The binder, a nanobody, covers a patch of β-strands and adjoining loops on its target, a repeat protein of the TIGR04076 family from Alphaproteobacteria. On this surface, several valines lie among polar and charged side chains.

Target sequence: MTIPNRPPISDCEIHAVVTRSFHCANHIRVGETFVFDIEGRLLPHRSSANLCLGIVAKLQPALLLAQDRIAEGLHPISANFHTFDCFDTGIDHGGTGKVYVEMVLVDPRTGERVEPWPQSE

Starting nanobody: EVQLVESGGGLVQPGGSLTLSCAASGFSFGITNMAWYRQAPGKKRELVAFITYVGKTEYMDSVKGRFTISRDNAKNSVYLQMNSLRAEDTAVYYCAAARSTTRVSSWGQGTLVTVSS

The predicted pose of the binder on its target:
């Protein structure tokens, strides 16, 4: 099995892409993104979604996990922990709205997602 | 220069099927959300289907279960499979590159779909 060339991880970004949005009071819409550098810093100038701590704070455990995975030579995005919702309970449960995101690794030079690779063989 | 070129429109009978294609160039397709819009005569252009660059989709209610948006990032292309077509689906269909479901960055020229007996 051939493994594609991987970009240097230090050049990559982590994108949390909004995949669902229900009545979000912060007006975050499907398709918008929160963009982080590989060290987990939010890059507001690269992000298209309004800043919302309710979703960004929920991403912190995944960003910490990404650092541990990088240290072990793994793809930064966990297959098990790469989708999140904001902390709000949603309109149907007494909140003010709800958004969902999916996290992916992106090489910004090529404009392509960096897909998961097999663990060391 | 951004280019979006639609194809696959035509005349089809009610209950029939049609596949629209859109070839994209001039931008980073793999990190761009894509959409199909349509505009019937005398009506406002409306979102039909939306696909994020992570592959999640949204549809207008009247087409759910009948239409499927998909993308092929290797070919820089987006598709709309339209099944169980109805007369009210008659419109010019536009491929769009979009920042969100409410913000379109670029439009294609459109392809006409006519559903008629």
């Amino acid at each position: 099995m051939t493994i594609p060339n991987r970009p240097p991880i230090s050049d990559c970004e982590i994108h949390a892409v909004v995949t669902r949005s229900f009545h979000c009071a912060n007006h975050i819409r499907v398709g918008e993104t929160f963009v982080f550098d590989i060290e987990g810093r939010l890059l507001p100038h690269r992000s298209s979604a309004n800043l919302c701590l309710g979703i960004v704070a929920k991403l912190q455990p995944a960003l910490l996990l990404a650092q541990d995975r990088i240290a072990e030579g793994l793809h930064p995005i966990s297959a098990n922990f790469h989708t999140f919702d904001c902390f709000d309970t949603g309109i149907d449960h007494g909140g003010t709205g709800k958004v969902y995101v999916e996290m992916v690794l992106v090489d910004p030079r090529t404009g392509e997602r960096v897909e998961p690779w097999p663990q060391s063989e | 220069e951004v280019q979006l070129v639609e194809s696959g429109g035509g005349l089809v009978q009610p209950g029939g099927s049609l596949t629209l294609s859109c070839a994209a160039s001039g931008f980073s397709f793999g990190i761009t959300n894509m959409a199909w819009y349509r505009q019937a005569p005398g009506k406002k252009r409306e979102l039909v289907a939306f696909i994020t660059y992570v592959g999640k989709t949204e549809y207008m209610d009247s087409v759910k279960g009948r239409f499927t948006i998909s993308r092929d990032n290797a070919k820089n292309s987006v598709y709309l499979q339209m099944n169980s077509l109805r007369a009210e689906d008659t419109a010019v269909y536009y491929c769009a590159a979009a920042r969100s479901t409410t913000r379109v960055s670029s439009w294609g020229q459109g392809t006409l779909v006519t559903v008629s007996s």

All structures and outcomes here come from computational prediction, not measurement. Residues are numbered sequentially along each chain, without an antibody numbering scheme. Each variant is built on and compared with the reference, the best design so far, which is initially the starting nanobody. The mutations lie in its binding loops, CDR1, CDR2 and CDR3.

What does p.Gly30Ser/p.Asn33Thr/p.Arg99Leu do in CDR1 and CDR3?

Result: It ranks far worse, and no reliable pose emerges. In the reference, binder Asn33 hydrogen-bonds to the backbone of target Gly31, while the other two positions only graze the target. Losing that bond is a plausible cause, though the mutations are not separated.

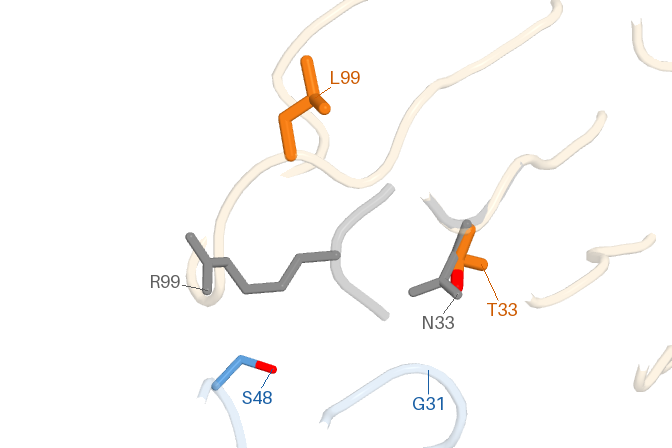
Mutations p.Asn33Thr/p.Arg99Leu on the reference pose near target Gly31 and Ser48, with old side chains gray, new ones orange and target residues blue. Only one of the repeated predictions is pictured each time, with dashes for its possible hydrogen bonds; a bond that most other predictions lack is treated as absent in the text.

What about p.Asn33Leu alone?

Result: It is predicted to destabilize the complex greatly, leaving the binder's placement uncertain. Leucine is close to asparagine in size but has no amide to bond with target Gly31, which suggests that polarity matters here.

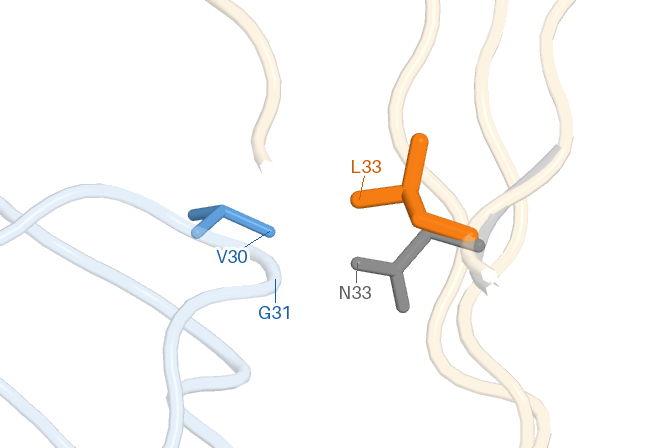
Mutation p.Asn33Leu on the reference pose, beside target Val30 and Gly31.

How does p.Ser28Thr/p.Arg99Ile fare?

Result: It ranks better and becomes the reference. Binder residue 28 still rests on target Gly111, and residue 99 still skims target Val30, Gly31, Glu32 and Ser48, so the contacts do not explain the gain.

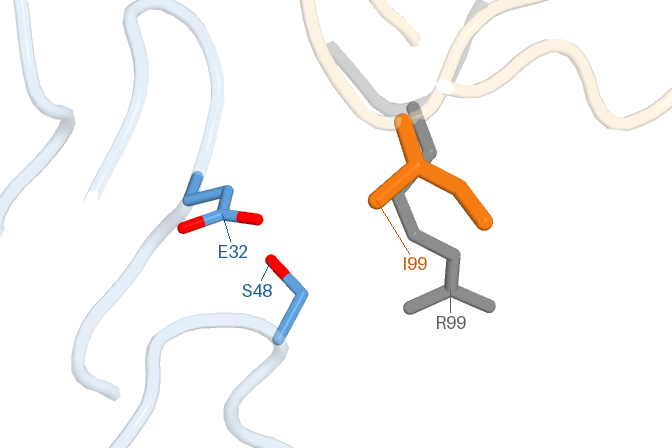
Mutation p.Arg99Ile with target Glu32 and Ser48.

What follows from p.Phe50Ser/p.Ile99Tyr/p.Thr102Tyr, which takes a ring from CDR2 and adds two to CDR3?

Result: It is predicted to be severely damaging, with no dependable pose. Binder Phe50 normally covers target Val30 and Gly31. Serine may leave them exposed, or the tyrosines may crowd CDR3.

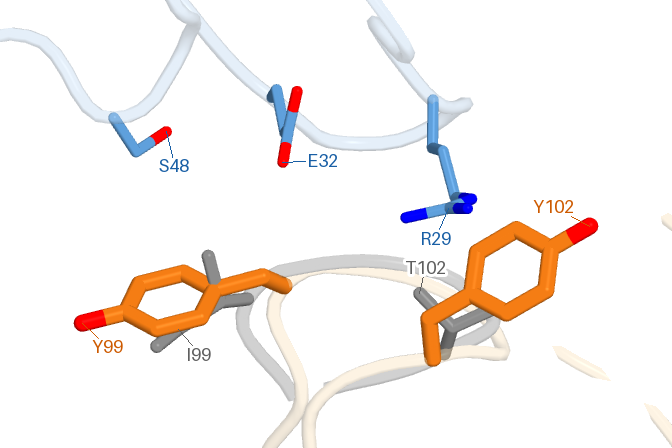
Mutations p.Ile99Tyr/p.Thr102Tyr on the reference pose, with target Arg29, Glu32 and Ser48.

What happens when p.Lys56Ala shortens a CDR2 side chain?

Result: It is predicted to boost binding greatly and is carried forward. Alanine touches target Thr19 just as lysine does. A methyl group may supply that contact without the cost of confining a long, charged chain.

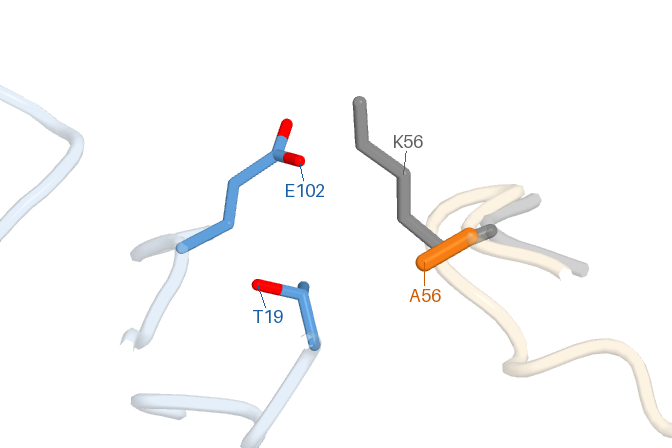
Mutation p.Lys56Ala with target Thr19 and Glu102.

How does CDR3 respond to p.Ile99Ala/p.Thr101Val/p.Thr102Asn?

Result: The variant ranks worse. Binder residue 101 loses its backbone hydrogen bond with target Val30, although Asn102 keeps the contact with target Arg29. Elsewhere, binder Thr52 leaves target Val17 and binder Arg103 loses its bond to target Ser48, suggesting a wider shift.

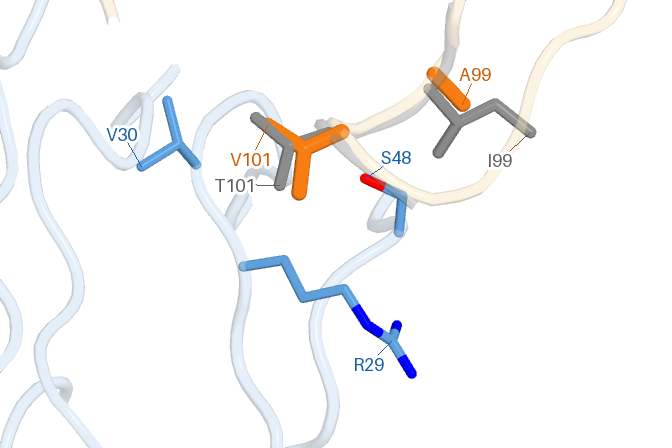
Mutations p.Ile99Ala/p.Thr101Val with target Arg29, Val30 and Ser48.

What does a negative charge do in p.Ser100Asp?

Result: It is predicted to be tolerated, ranking about the same, and the reference stays. Like serine, aspartate lies against target Arg29 and Glu32. Attraction to the first may offset repulsion from the second.

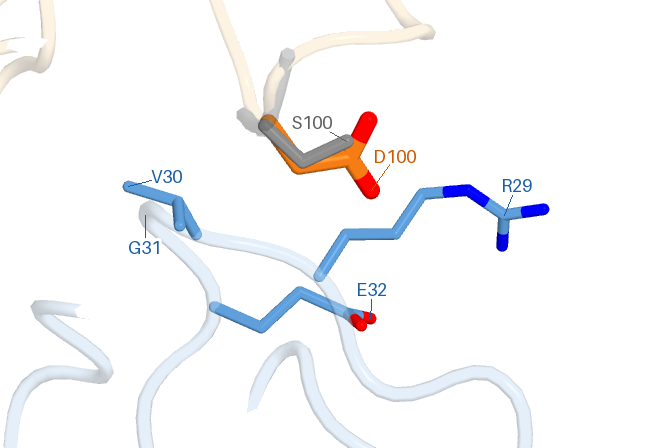
Mutation p.Ser100Asp with target Arg29, Val30, Gly31 and Glu32.

And a positive charge in CDR2, with p.Val54Arg?

Result: Predicted binding diminishes sharply, and no pose can be trusted. Binder Val54 nestles against target Val17, Glu102 and Val104. Despite the nearby glutamate, arginine is probably too long and polar for this site.

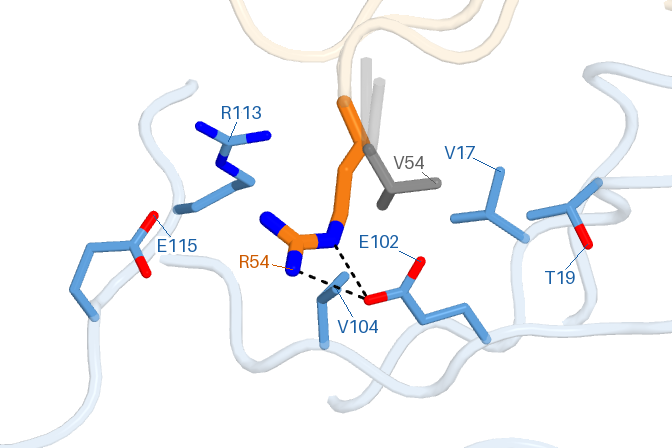
Mutation p.Val54Arg with target Val17, Glu102, Val104 and Arg113.

Where does p.Asn33Val/p.Ser100Gly rank?

Result: It ranks far worse, without a well-defined pose. Valine cannot reproduce the side-chain bond to target Gly31. Glycine also removes the side chain facing target Arg29 and Glu32 and may loosen CDR3.

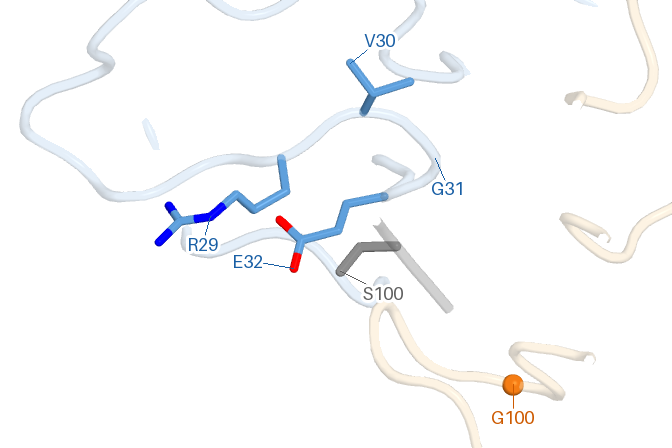
Mutation p.Ser100Gly on the reference pose, near target Arg29 and Glu32.

What comes of the leucines in p.Tyr53Leu/p.Ile99Leu/p.Thr101Leu?

Result: They are predicted to destabilize the complex greatly, and its arrangement is unresolved. In the reference, binder Tyr53 hydrogen-bonds to target His15 and lies across target Val17 and Thr33. Leucine has neither ring nor hydroxyl, though the CDR3 mutations may share responsibility.

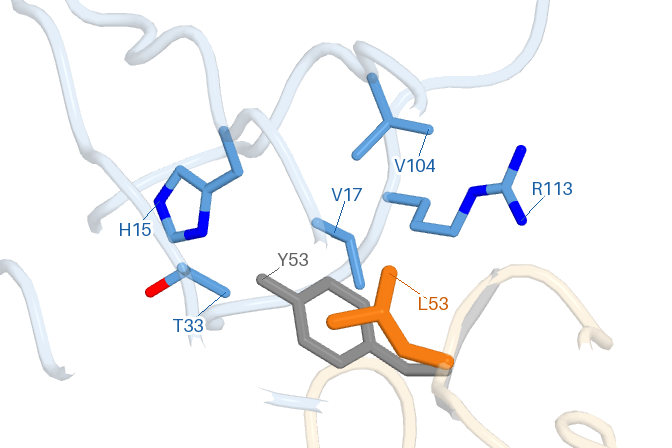
Mutation p.Tyr53Leu with target His15, Val17 and Thr33.

How does p.Thr52Ile/p.Ile99Thr/p.Thr101Tyr compare?

Result: It ranks far worse. Binder residue 52 moves from target Val17 to Thr19 and Gly31, and Tyr101 lacks the backbone bond with target Val30. Binder Phe50, Ser100 and Arg103 also lose contacts, as though the added bulk unseats both loops.

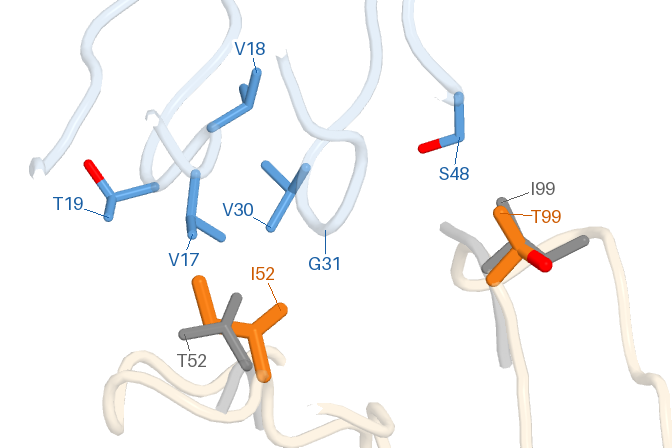
Mutations p.Thr52Ile/p.Ile99Thr with target Val17, Thr19, Gly31 and Ser48.

What is the effect of p.Phe50Val/p.Tyr53Phe/p.Arg103Asp?

Result: It is predicted to be highly damaging, with no credible pose. The variant shrinks the cover over target Val30 and removes the hydroxyl that can bond to target His15. It also reverses the charge of binder Arg103, a salt-bridge partner of target Glu32. Any of these could contribute.

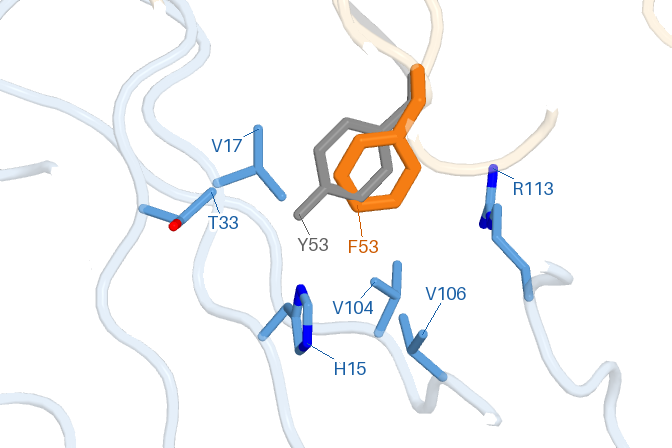
Mutation p.Tyr53Phe with target His15, Val17 and Thr33.

What if p.Val54Gly removes a side chain altogether?

Result: The variant ranks far worse and cannot be placed reliably. Glycine offers no side chain to target Val17 and Val104. Together with the arginine variant, this suggests a need for a compact hydrophobic group.

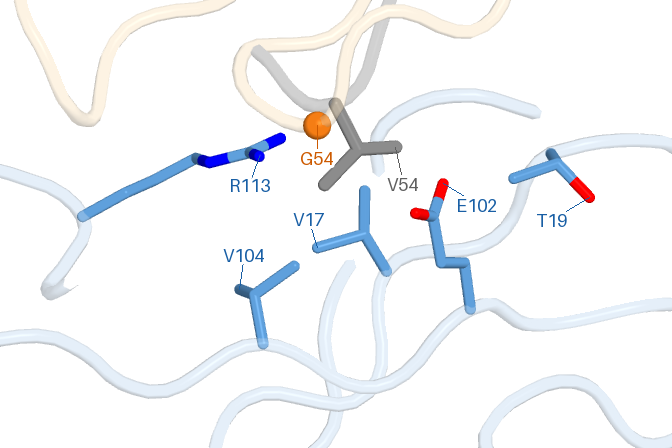
Mutation p.Val54Gly with target Val17, Glu102 and Val104.

What does p.Thr28Ser/p.Gly55Asp/p.Thr101Val do across the three loops?

Result: It is predicted to stabilize the complex and becomes the reference. Where glycine has no steady contact, binder Asp55 forms a salt bridge with target Arg113. The restored Ser28 still meets target Gly111, and this time Val101 keeps both packing and backbone bond with target Val30. The new charge pair is a likely contributor, but it is not tested alone.

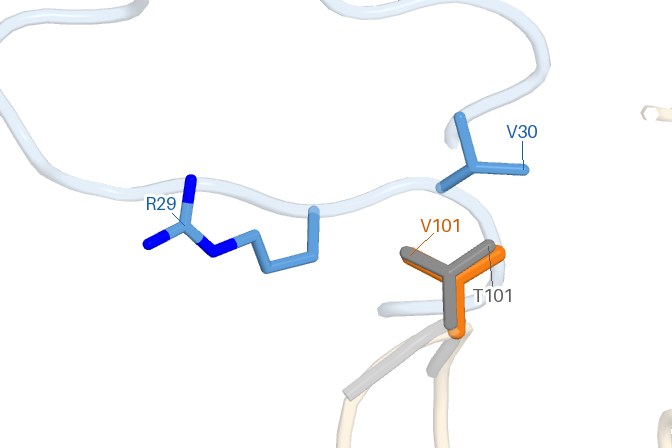
Mutation p.Thr101Val with target Arg29 and Val30.

How does p.Asp55Ala/p.Ile99Trp fare?

Result: It is predicted to diminish binding greatly. The salt bridge to target Arg113 disappears, and tryptophan, for all its size, only brushes target Gly31 and Glu32. Lost charge and added bulk may both matter.

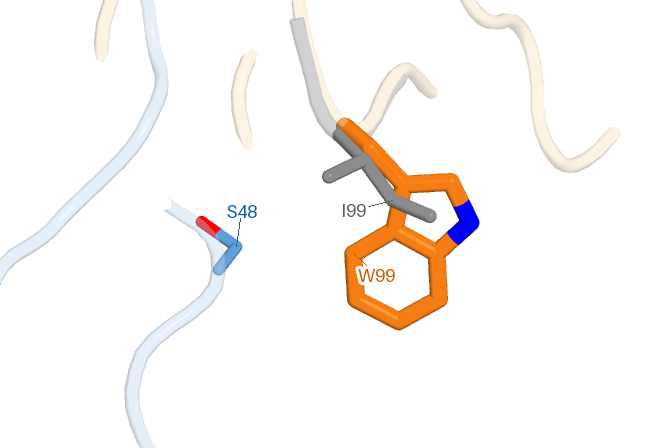
Mutation p.Ile99Trp with target Ser48.

Where does p.Ser28Thr/p.Gly30Arg/p.Val101Ile land?

Result: It ranks worse. Binder Arg30 gains a salt bridge with target Glu112, and residues 28 and 101 hold their contacts. However, binder Thr52 loses target Val17, and binder Tyr53 loses a backbone hydrogen bond to target Arg113. The new pairing may come at the expense of CDR2's fit.

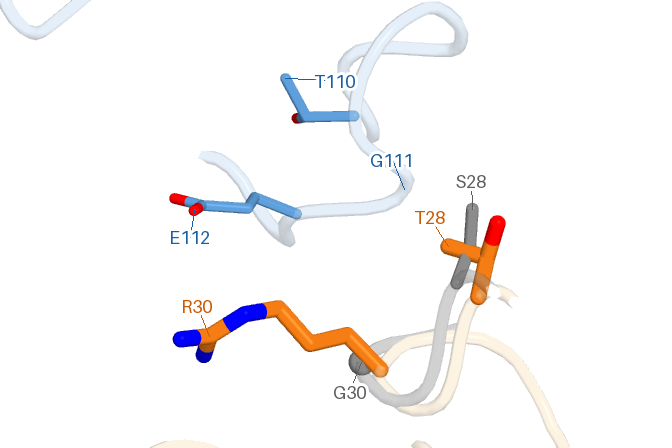
Mutations p.Ser28Thr/p.Gly30Arg with target Thr110, Gly111 and Glu112.

What happens with p.Asn33Gly/p.Ile99Leu/p.Ser100Thr?

Result: The predicted complex is strongly destabilized. None of the new residues holds a steady contact, so the bond to target Gly31 and the packing on target Glu32 are gone. This again fits an anchoring role for binder Asn33.

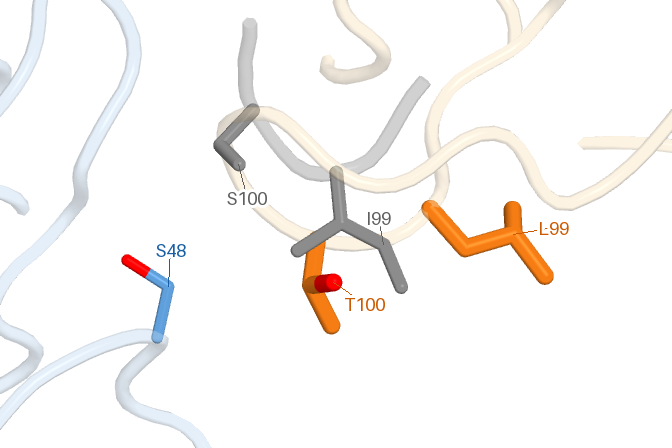
Mutations p.Ile99Leu/p.Ser100Thr near target Ser48, with the reference binder laid onto the variant's pose.

What does p.Phe50Val/p.Ile99Asn/p.Val101Tyr bring?

Result: It ranks far worse. Binder Val50 no longer reaches the target consistently, and Asn99 remains marginal. Tyr101 gives up target Val30 for Arg29, which binder Thr102 loses. Uncovering target Val30 from both loops may explain the drop.

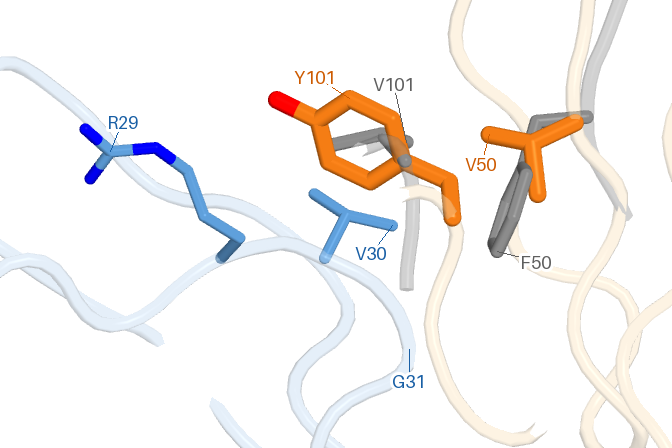
Mutations p.Phe50Val/p.Val101Tyr with target Arg29, Val30 and Gly31.

How do the larger side chains of p.Gly30Leu/p.Phe50Tyr/p.Asp55Glu compare?

Result: They are predicted to be severely damaging, leaving no trustworthy pose. An extra hydroxyl could crowd target Val30 and Gly31, glutamate could pair poorly with target Arg113, or leucine could distort CDR1. The variant cannot distinguish these possibilities.

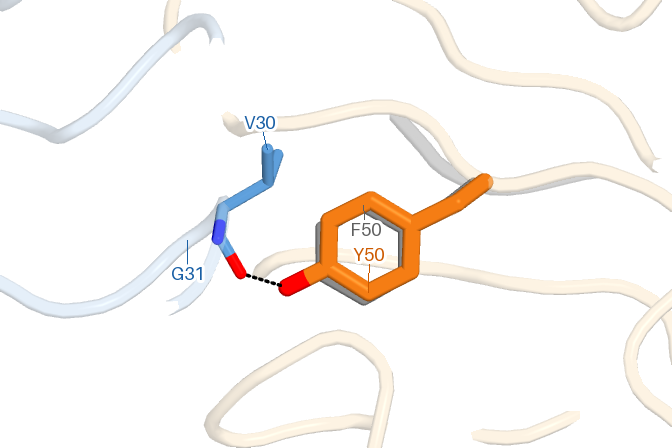
Mutation p.Phe50Tyr with target Val30 and Gly31.

The best design overall carries p.Gly55Asp/p.Lys56Ala/p.Arg99Ile/p.Thr101Val. It ranks far better than the start, and its interface is predicted with confidence.

Final nanobody: EVQLVESGGGLVQPGGSLTLSCAASGFSFGITNMAWYRQAPGKKRELVAFITYVDATEYMDSVKGRFTISRDNAKNSVYLQMNSLRAEDTAVYYCAAAISVTRVSSWGQGTLVTVSS

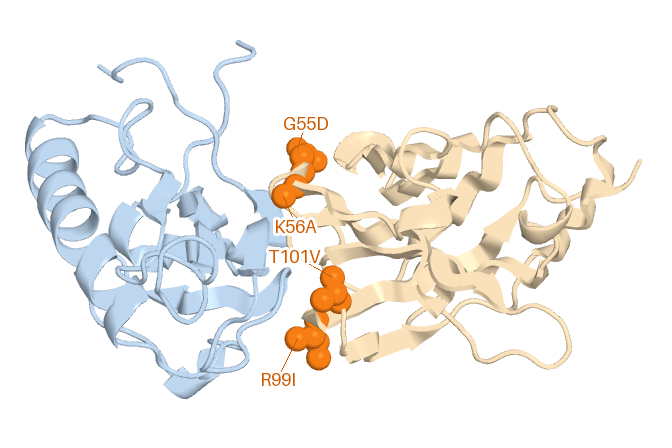
The final complex, with the target pale blue, the binder pale orange and side chains that differ from the start as orange spheres.

The predictions favor a binder whose CDR2 fits closely against the target's strands. Single mutations support compact, hydrophobic Val54 against target Val17 and Val104, and small Ala56 beside target Thr19. Combined mutations suggest keeping binder Thr52 on target Val17, Tyr53 bonded to target His15, and acidic Asp55 paired with target Arg113.

Around target Val30 and Gly31, they favor the amide of binder Asn33 and, less directly, the ring of Phe50 and a modest valine or threonine at 101 that preserves the backbone bond. At the rim, binder Ser28 and Ile31 rest on target Gly111, while Ser100 and Thr102 meet target Glu32 and Arg29, respectively.

The changes to avoid, according to the predictions, are replacing binder Asn33 and putting glycine or arginine at 54. Variants that alter the rings at 50 or 53, or add aromatic bulk to CDR3, also rank poorly, though always with other mutations present. A new salt bridge appears worthwhile only when the existing contacts survive.